Tuning a nanobody against a polymerase beta nucleotidyltransferase domain protein

A phenylalanine sitting in a loop is the most distinctive residue of this site, which also takes in helices and strands bearing arginine and lysine. The target is a polymerase beta nucleotidyltransferase domain-containing protein from unclassified Spirochaetota, and the sequence may cover just one domain of it.

Target sequence: MDKILIDISKIIQRILSNNKVPLNKIILFGSRAKGTNFYNSDFDLLLMIEIKLNRTQKAVLAKKIRNELADLYLKNRITSGTDIIIRTPAEAEEFRSLAFSVTAQALKEGKVIWPLK

Starting nanobody: QVQLVETGGGLVQAGGSLRLSCAASGNITSNYNMGWFRQAPGKQRELVAAIMAGGSTIYADSVKGRFTISRDNTKGSVYLQMNSLKPEDTAVYYCAAEYVGDDGPGGPYWGRGTQVTVSS

Co-folded model of the target and the binder:
Amino acid sequence: MDKILIDISKIIQRILSNNKVPLNKIILFGSRAKGTNFYNSDFDLLLMIEIKLNRTQKAVLAKKIRNELADLYLKNRITSGTDIIIRTPAEAEEFRSLAFSVTAQALKEGKVIWPLK
Amino acid sequence: QVQLVETGGGLVQAGGSLRLSCAASGNITSNYNMGWFRQAPGKQRELVAAIMAGGSTIYADSVKGRFTISRDNTKGSVYLQMNSLKPEDTAVYYCAAEYVGDDGPGGPYWGRGTQVTVSS
């Protein structure tokens, strides 16, 4: 797995741990998961978490992650952005019947970047 | 909370056209994937068309070339232009949406449906 994905995963794990949010898994989806990406394509991430968060809590968490990833990207000369979706497994399951859902596509075709194996 | 309301359904003769509209409560202009499903009596609900937040579109094979999905970002409305209608297009048409921003739960949201009946 690419070193940048390992570093992204470690940052997300630390932020969620510091905020007492149990992390289930991190799923990469979109063009990078399919191998159809450009060098500057966004990193599309689904974070599966074990507790329910409200909209404000998710927004705060996503902002913290995005800010630290921006620093990582600068150090690595990466111009990409990051798109983050946060779901519990129960929330994510509600989207499986919605055929155009990116949450459903991430579950079906995404690559789990954490935990490894 | 997003509420979706479909309008524009009705009775039309085969070969005719209809335009369905999906209005959302609030102004939902970005970070939403939106689309149309349909369900005929005794059949499963099926995807008809979707327009993704980034602007790309998806069509069922059975409607390609006849139906066009579009979005008015200023009104937060999604439209389905249905041309060359066939009796097989008879169904209840549902609008659906998924919020894909990074700041919270976002759906799935479903409308109540609007009936489209195509007579031969």

Nothing here is measured: the structures are computed, and every effect on binding is a judgment drawn from how a structure prediction model rates the interface. Residues are numbered sequentially along each chain, without an antibody numbering scheme. Each round applies several changes to the parent sequence, meaning the best design so far, and is compared with it.

1. The nanobody takes N33G and M34F in CDR1 and D102R in CDR3, and predicted affinity decreases. Neither the starting design nor this variant settles into a reliable position on the target, so contacts cannot explain the difference. An extra arginine may be unwelcome near a basic surface, but that is only a guess. The starting design remains the parent sequence.

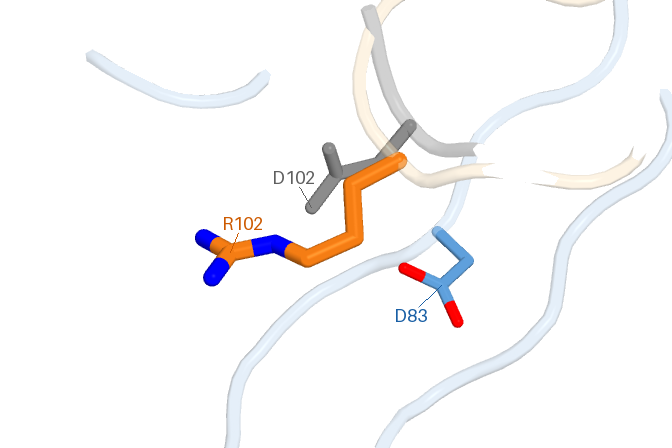
The binder's D102R change is shown with target D83, with the old side chain in gray, the new one in orange and target residues in blue, as in all the close-ups. These views use one predicted model apiece and draw its polar contacts as dashes; the text follows the consensus of the predictions, so the two can differ.

2. Combining M34V in CDR1 with G104D and P105D in CDR3 is predicted to boost binding. The nanobody now has a definite placement, although the new residues make only light contact. V34 grazes target F100, the loop phenylalanine, while D104 lies at the edge of target R55, K58 and R87, and D105 just reaches R55. Acidic side chains plausibly help orient CDR3 against this positive patch, though their effect cannot be separated from that of V34. This variant becomes the parent sequence.

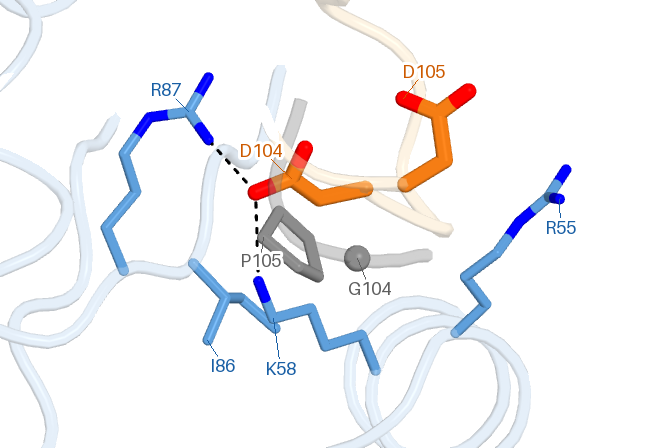
Binder changes G104D and P105D appear with target R55, K58, I86 and R87.

3. With T29F and V34I in CDR1 and Y99S in CDR3, predicted affinity increases. Binder position 29 has no lasting contact before or after, and I34 brushes target F100 much as valine does. The visible difference is at binder position 99, where tyrosine only skims target R87 but serine hydrogen bonds to it through the backbone. The smaller side chain may let the main chain approach more closely, although the other changes could contribute. All three are carried forward.

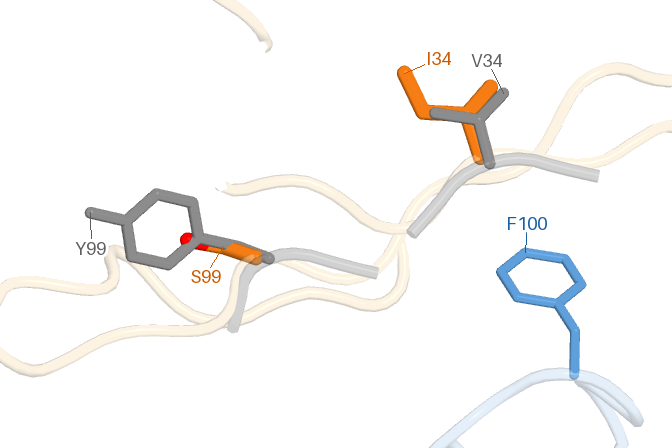
Binder changes Y99S and V34I are drawn with target F100.

4. D104V, D105T and G107S, all in CDR3, are predicted to diminish binding sharply. In the parent sequence, D104 now forms salt bridges with target K58 and R87, D105 rests against target R55, and G107 lightly meets target E94 and F95. The variant has no dependable placement. Stripping negative charge from a loop that faces lysine and arginine is a likely cause, and the changes are dropped.

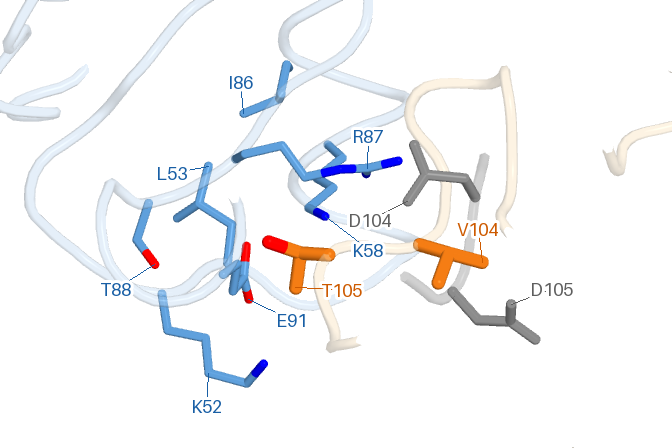
Binder changes D104V and D105T are shown with target residues including K58, I86 and R87.

5. Next come N33A in CDR1 and G101Y and G106Y in CDR3, and predicted affinity falls steeply. The parent's N33 lies against target F100, while G101 just reaches target I84 and G106 skims target R87 and F95. Glycine fits tight spaces and allows unusual backbone angles, so tyrosines may crowd or reshape the loop. The variant cannot be placed well enough to check this, and the parent sequence stays.

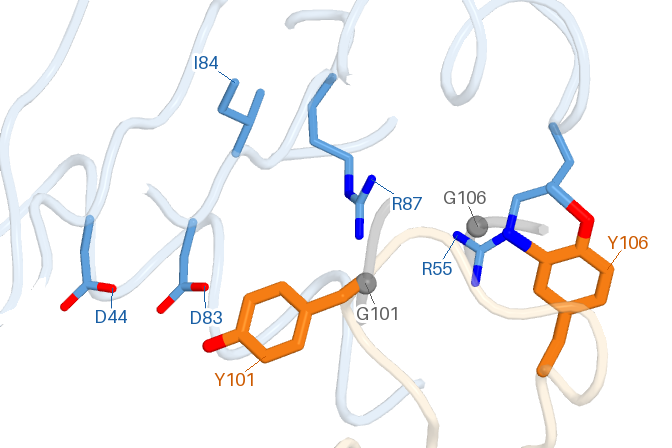
Binder changes G101Y and G106Y appear with target D44, R55, D83, I84 and R87.

6. The set of I34M in CDR1, M52K in CDR2 and D105S in CDR3 brings a large decrease in predicted affinity. Before the changes, M52 sits against target F100, I34 grazes the same residue, and D105 leans on target R55. Afterward, no clear binding mode remains. Lysine puts a charge where methionine offers a nonpolar surface, and serine removes a charge beside an arginine, so either could be responsible. None of the changes is kept.

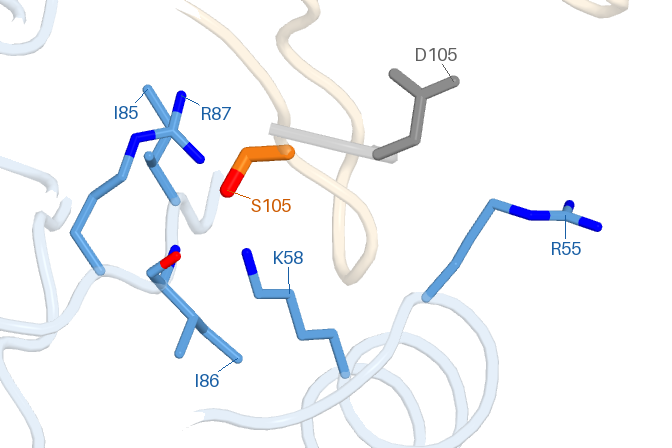
The binder's D105S change is drawn with target R55, K58, I85, I86 and R87.

7. Introducing tyrosines through N33Y in CDR1 and D104Y in CDR3 is predicted to diminish binding greatly. The parent uses N33 against target F100 and D104 in salt bridges with target K58 and R87, whereas the variant's position is uncertain. Tyrosine cannot replace the aspartate's charge, and it may be too large for the space beside the target's ring. The parent sequence is unchanged.

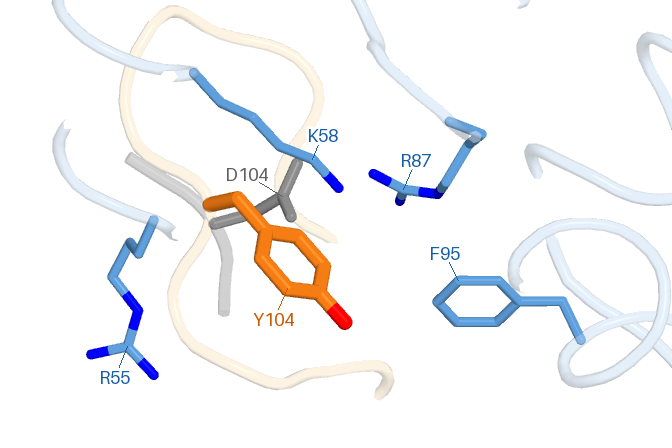
The binder's D104Y change is shown with target R55, K58, R87 and F95.

8. When CDR3 takes D104S and P108I, predicted affinity drops markedly. Serine gives up the charge that D104 pairs with target K58 and R87. Isoleucine replaces a proline that nestles against the target's helical E94 and F95 and probably stiffens the end of CDR3. With no trustworthy structure for the variant, lost charge and lost rigidity are both reasonable readings. The pair is discarded.

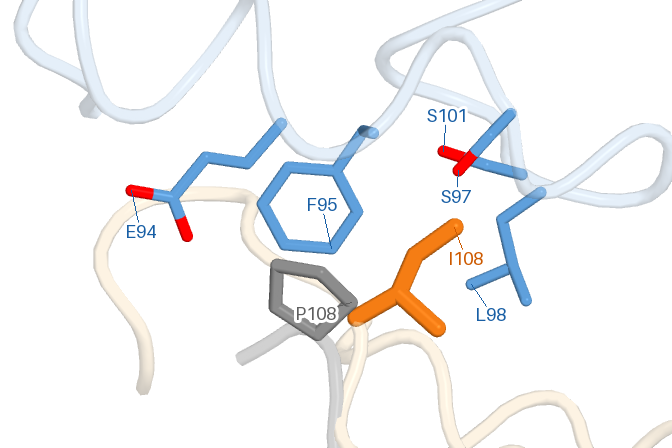
The binder's P108I change appears with target E94, F95, S97, L98 and S101.

9. N33V in CDR1, A50M in CDR2 and D102E in CDR3 together cause a large fall in predicted affinity. In the parent sequence, N33 and A50 both press against target F100, and D102 contacts target A62 while forming a salt bridge with target R66. The variant finds no settled position. Glutamate keeps the charge but lengthens its reach, and methionine may overfill the space that alanine leaves for the ring. The parent sequence is retained.

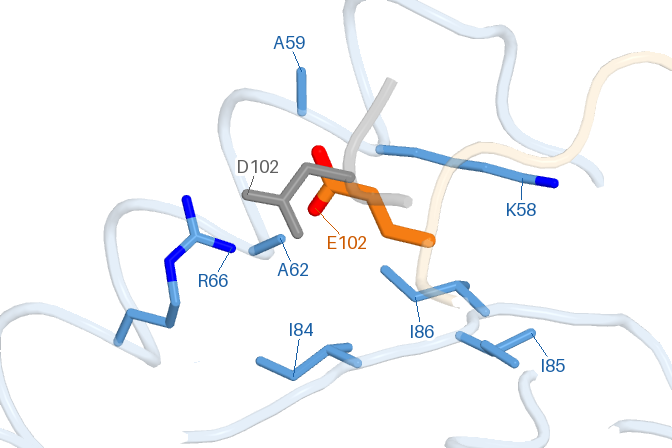
The binder's D102E change is drawn with target residues including K58, A62, R66 and I84.

10. This round pairs N33R in CDR1 with A96I and D103S in CDR3, and it is predicted to diminish binding severely. The parent's N33 flanks target F100, A96 lightly touches target L98 and F100, and D103 lies along target R55 in a salt bridge. The variant cannot be positioned reliably. Larger side chains may obstruct the approach of the target's loop, and the cost of losing the salt bridge, if any, is not isolated. These changes are left behind.

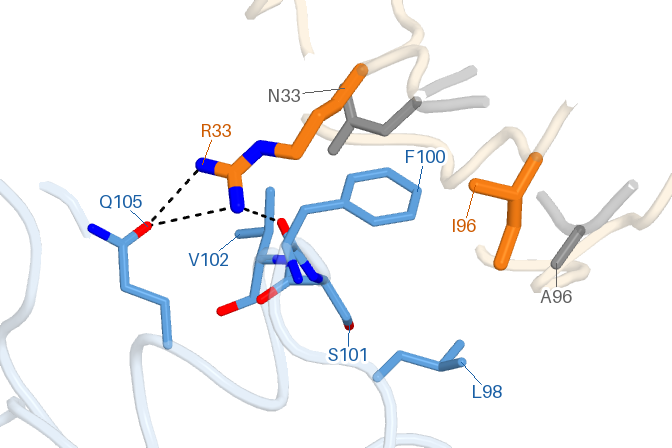
Binder changes N33R and A96I are shown with target L98, F100, S101, V102 and Q105.

11. After I34F in CDR1 and D103R and P108L in CDR3, predicted affinity is far lower. The changes enlarge a residue at the margin of target F100, reverse the charge facing target R55, and remove the proline that meets target E94 and F95. No convincing complex emerges. Repulsion between arginines is one plausible cause, along with crowding or a looser CDR3, and the parent sequence stands.

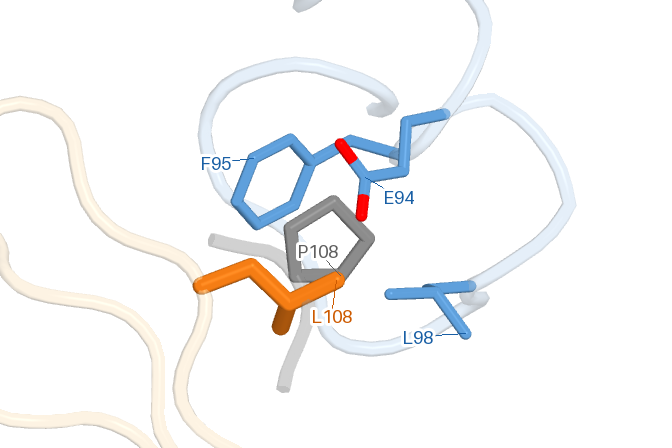
The binder's P108L change appears with target E94, F95 and L98.

12. When CDR3 takes V100F and D103G, predicted affinity increases greatly. The binder's V100 only brushes target I85 and V102, whereas its new F100 sits firmly against both, as suits a larger hydrophobic side chain. G103 gives up the salt bridge to target R55 and keeps only faint contact with target R55, K58 and A59. Other contacts shift too: binder N33 gains a hydrogen bond to the backbone of target F100, and framework L47 moves from target A99 to target F100. Binder D105 gains contact with target I85, while D104 loses its salt bridge to target R87. Better hydrophobic filling and a more pliable loop may together reseat the nanobody, but neither change is tested alone. This variant becomes the parent sequence.

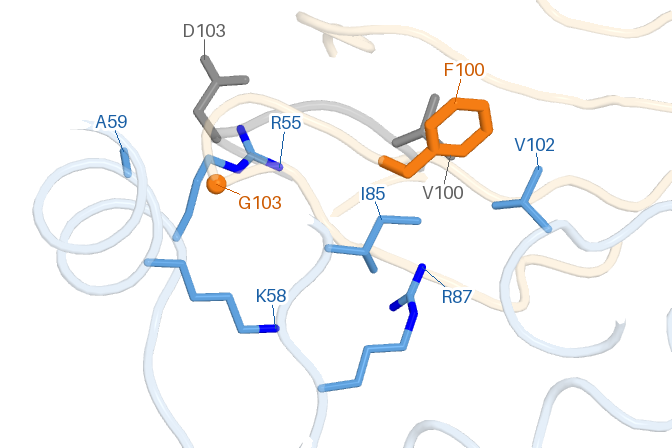
Binder changes V100F and D103G are drawn with target R55, K58, A59, I85, R87 and V102.

13. G101V, D102M and P108V, all in CDR3, are predicted to diminish binding substantially. In the new parent sequence, G101 skims target I84, D102 pairs with target R66, and P108 rests on target E94 and F95. The variant has no well-defined placement. Methionine cannot form the salt bridge, and the branched valines may disturb a loop shape set by glycine and proline. None is carried forward.

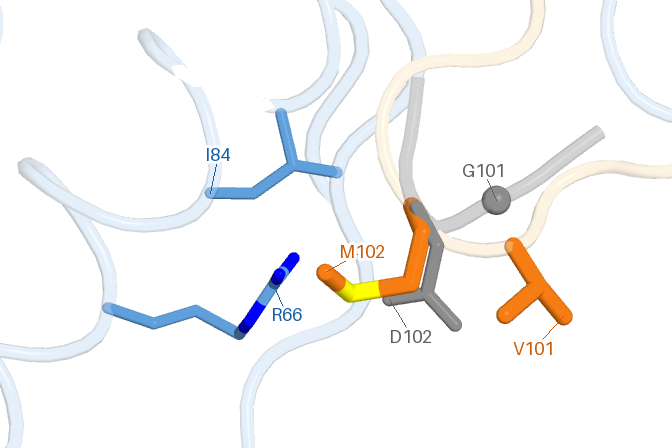
Binder changes D102M and G101V are shown with target R66 and I84.

14. With M52F in CDR2 and G103D and D105S in CDR3, predicted affinity decreases sharply. By now D105 is closely engaged: its backbone hydrogen bonds to target K58 and R87, it lies against target I85, and it hydrogen bonds to the backbone of target I86. Serine may not sustain that arrangement. The other changes put a rigid ring where M52 meets target F100 and restore aspartate near target R55, which evidently does not rescue the combination. The variant's placement is unresolved, and the parent sequence stays.

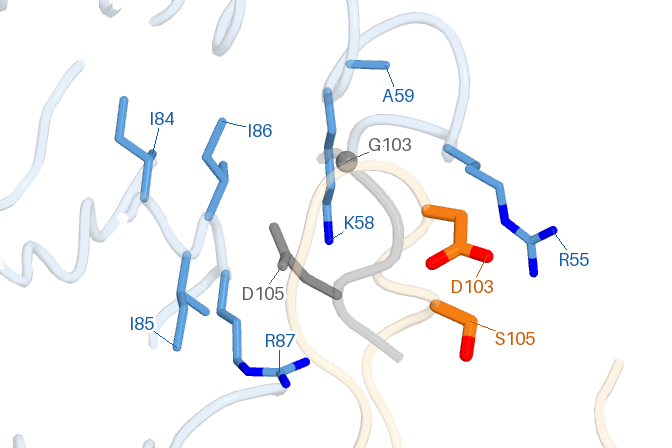
Binder changes D105S and G103D appear with target residues including R55, K58, I85, I86 and R87.

15. Making G35D in CDR1 and S99P in CDR3 lowers predicted affinity by a wide margin. The parent's G35 lies just within reach of target F100, and S99 hydrogen bonds to target R87 through its backbone. Aspartate would bring charge close to a nonpolar ring, while proline could bend the main chain away from the arginine. Both are inferences, since the variant lacks a credible bound structure. Neither change is kept.

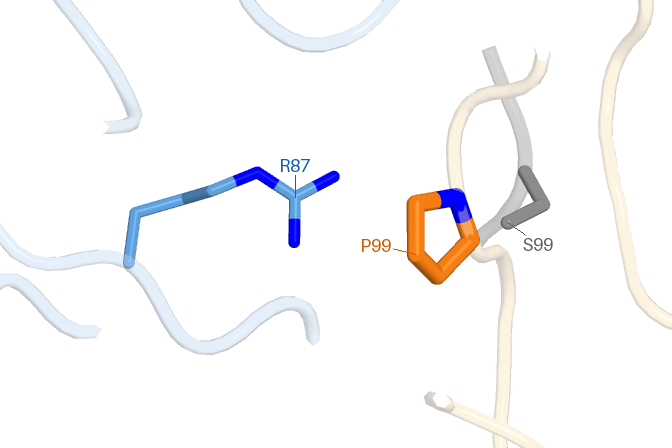
The binder's S99P change is drawn with target R87.

16. A50S in CDR2 plus D105G and G106S in CDR3 is predicted to diminish binding heavily. In the parent sequence, A50 contacts target F100, D105 ties CDR3 to target K58 and the strand from I85 to R87, and G106 grazes target R87 and F95. The variant does not dock consistently. Losing the aspartate is a natural suspect, though a hydroxyl beside the target's ring or a less flexible loop could also matter. The parent sequence carries on.

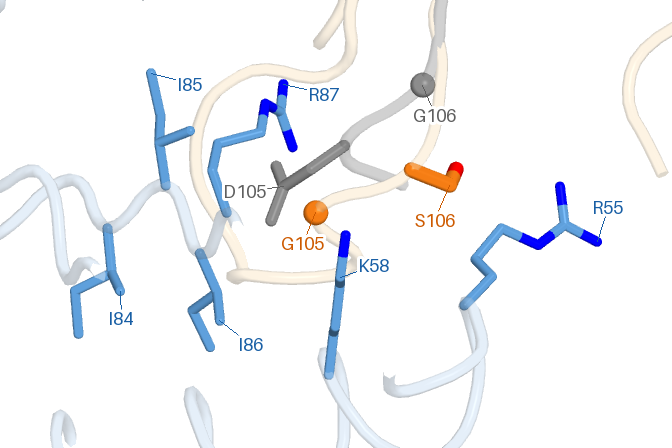
Binder changes D105G and G106S are shown with target R55, K58 and I84 through R87.

17. The CDR3 changes G103D, G107S and P108I produce a steep decline in predicted affinity. The parent's G103 lightly meets target R55, K58 and A59, G107 brushes target F95, and P108 sits against target E94 and F95. The variant has no secure position. All three replaced residues strongly influence backbone shape, so altered loop geometry is a reasonable explanation. The set is dropped.

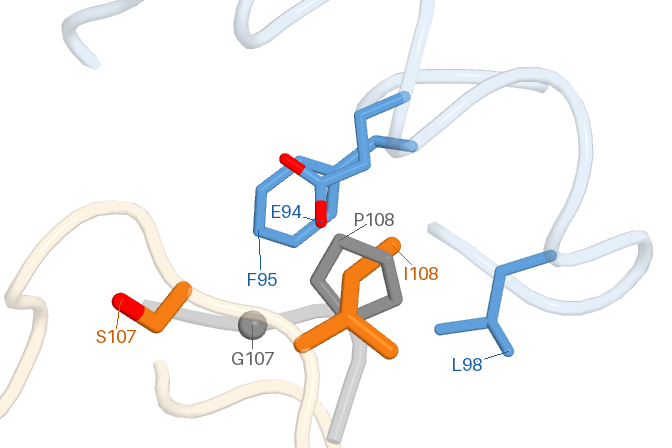
Binder changes P108I and G107S appear with target E94, F95 and L98.

18. With a change in each CDR, namely I34L, I58S and S99Q, predicted affinity decreases greatly. I34 and I58 make only glancing contact with target F100, and S99 bonds to target R87 through backbone atoms that glutamine also has. These contacts do not readily explain why the variant loses its placement. Glutamine may be too large at binder position 99, which would fit round 3. The parent sequence is retained.

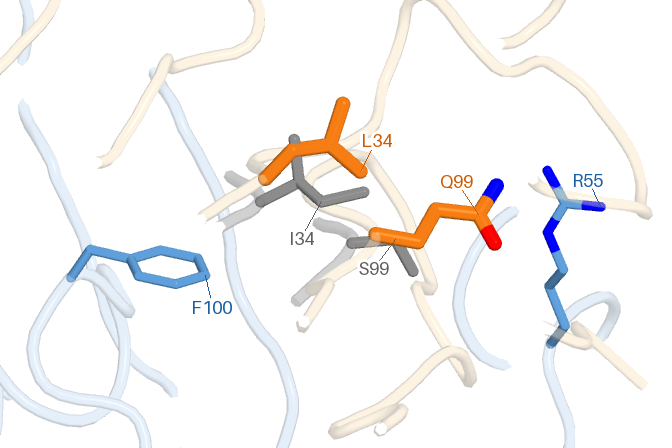
Binder changes S99Q and I34L are drawn with target R55 and F100.

19. E98D and G107V in CDR3 are predicted to diminish binding strongly. The parent's E98 forms a salt bridge with target R87, lies against target F95 and S101, and hydrogen bonds to target S101 and T103 and to the backbone of target V102 and T103. Aspartate has the same charge but is one carbon shorter, so it may fall short of these partners. Valine could also crowd target F95, which G107 only skims. The variant gives no reliable complex to distinguish these ideas, and it is set aside.

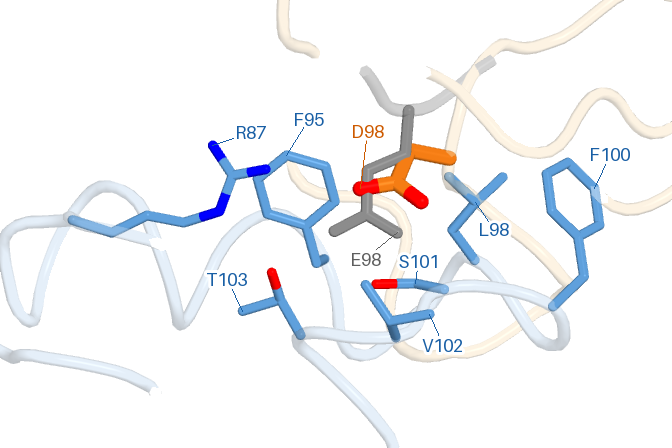
The binder's E98D change is shown with target residues including R87, F95, S101, V102 and T103.

The best design overall comes from round 12, with a confidently modelled interface and far higher predicted affinity than the start. Relative to the starting nanobody, it carries T29F, M34I, Y99S, V100F, D103G, G104D and P105D.

Final nanobody: QVQLVETGGGLVQAGGSLRLSCAASGNIFSNYNIGWFRQAPGKQRELVAAIMAGGSTIYADSVKGRFTISRDNTKGSVYLQMNSLKPEDTAVYYCAAESFGDGDDGGPYWGRGTQVTVSS

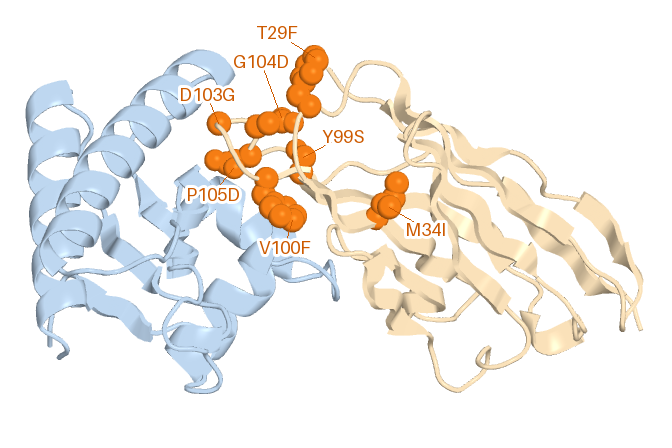
The whole final complex is shown with the target in pale blue, the binder in pale orange, and side chains that differ from the start as orange spheres.

So what does this target want from a binder? The predictions first favor a snug, mostly nonpolar seat for target F100. The nanobody builds it from a small polar N33, a compact A50, a flexible M52 and the hydrophobic framework residues F37 and L47. Binder F37 and W110 also cover the neighboring target L98.

They also favor acidic residues at particular places in CDR3. Binder E98 reaches target R87 and the stretch from S101 to T103, D102 pairs with target R66, D104 ends up paired with target R55, and D105 hydrogen bonds to target K58, I86 and R87. More negative charge is not automatically better, since the best design has glycine in place of aspartate at position 103. Around those acids, the favored loop has a small serine at 99 with its backbone bonded to target R87, an aromatic ring at 100 against target I85 and V102, and a proline at 108 against target E94 and F95.

The predictions argue against adding bulk or charge around the target's phenylalanine, neutralizing binder positions 104 and 105, shortening E98, and replacing the glycines or proline of the final CDR3. Because every round combines changes, these preferences rest on contacts and recurring patterns, and no single substitution has been shown to account for an outcome.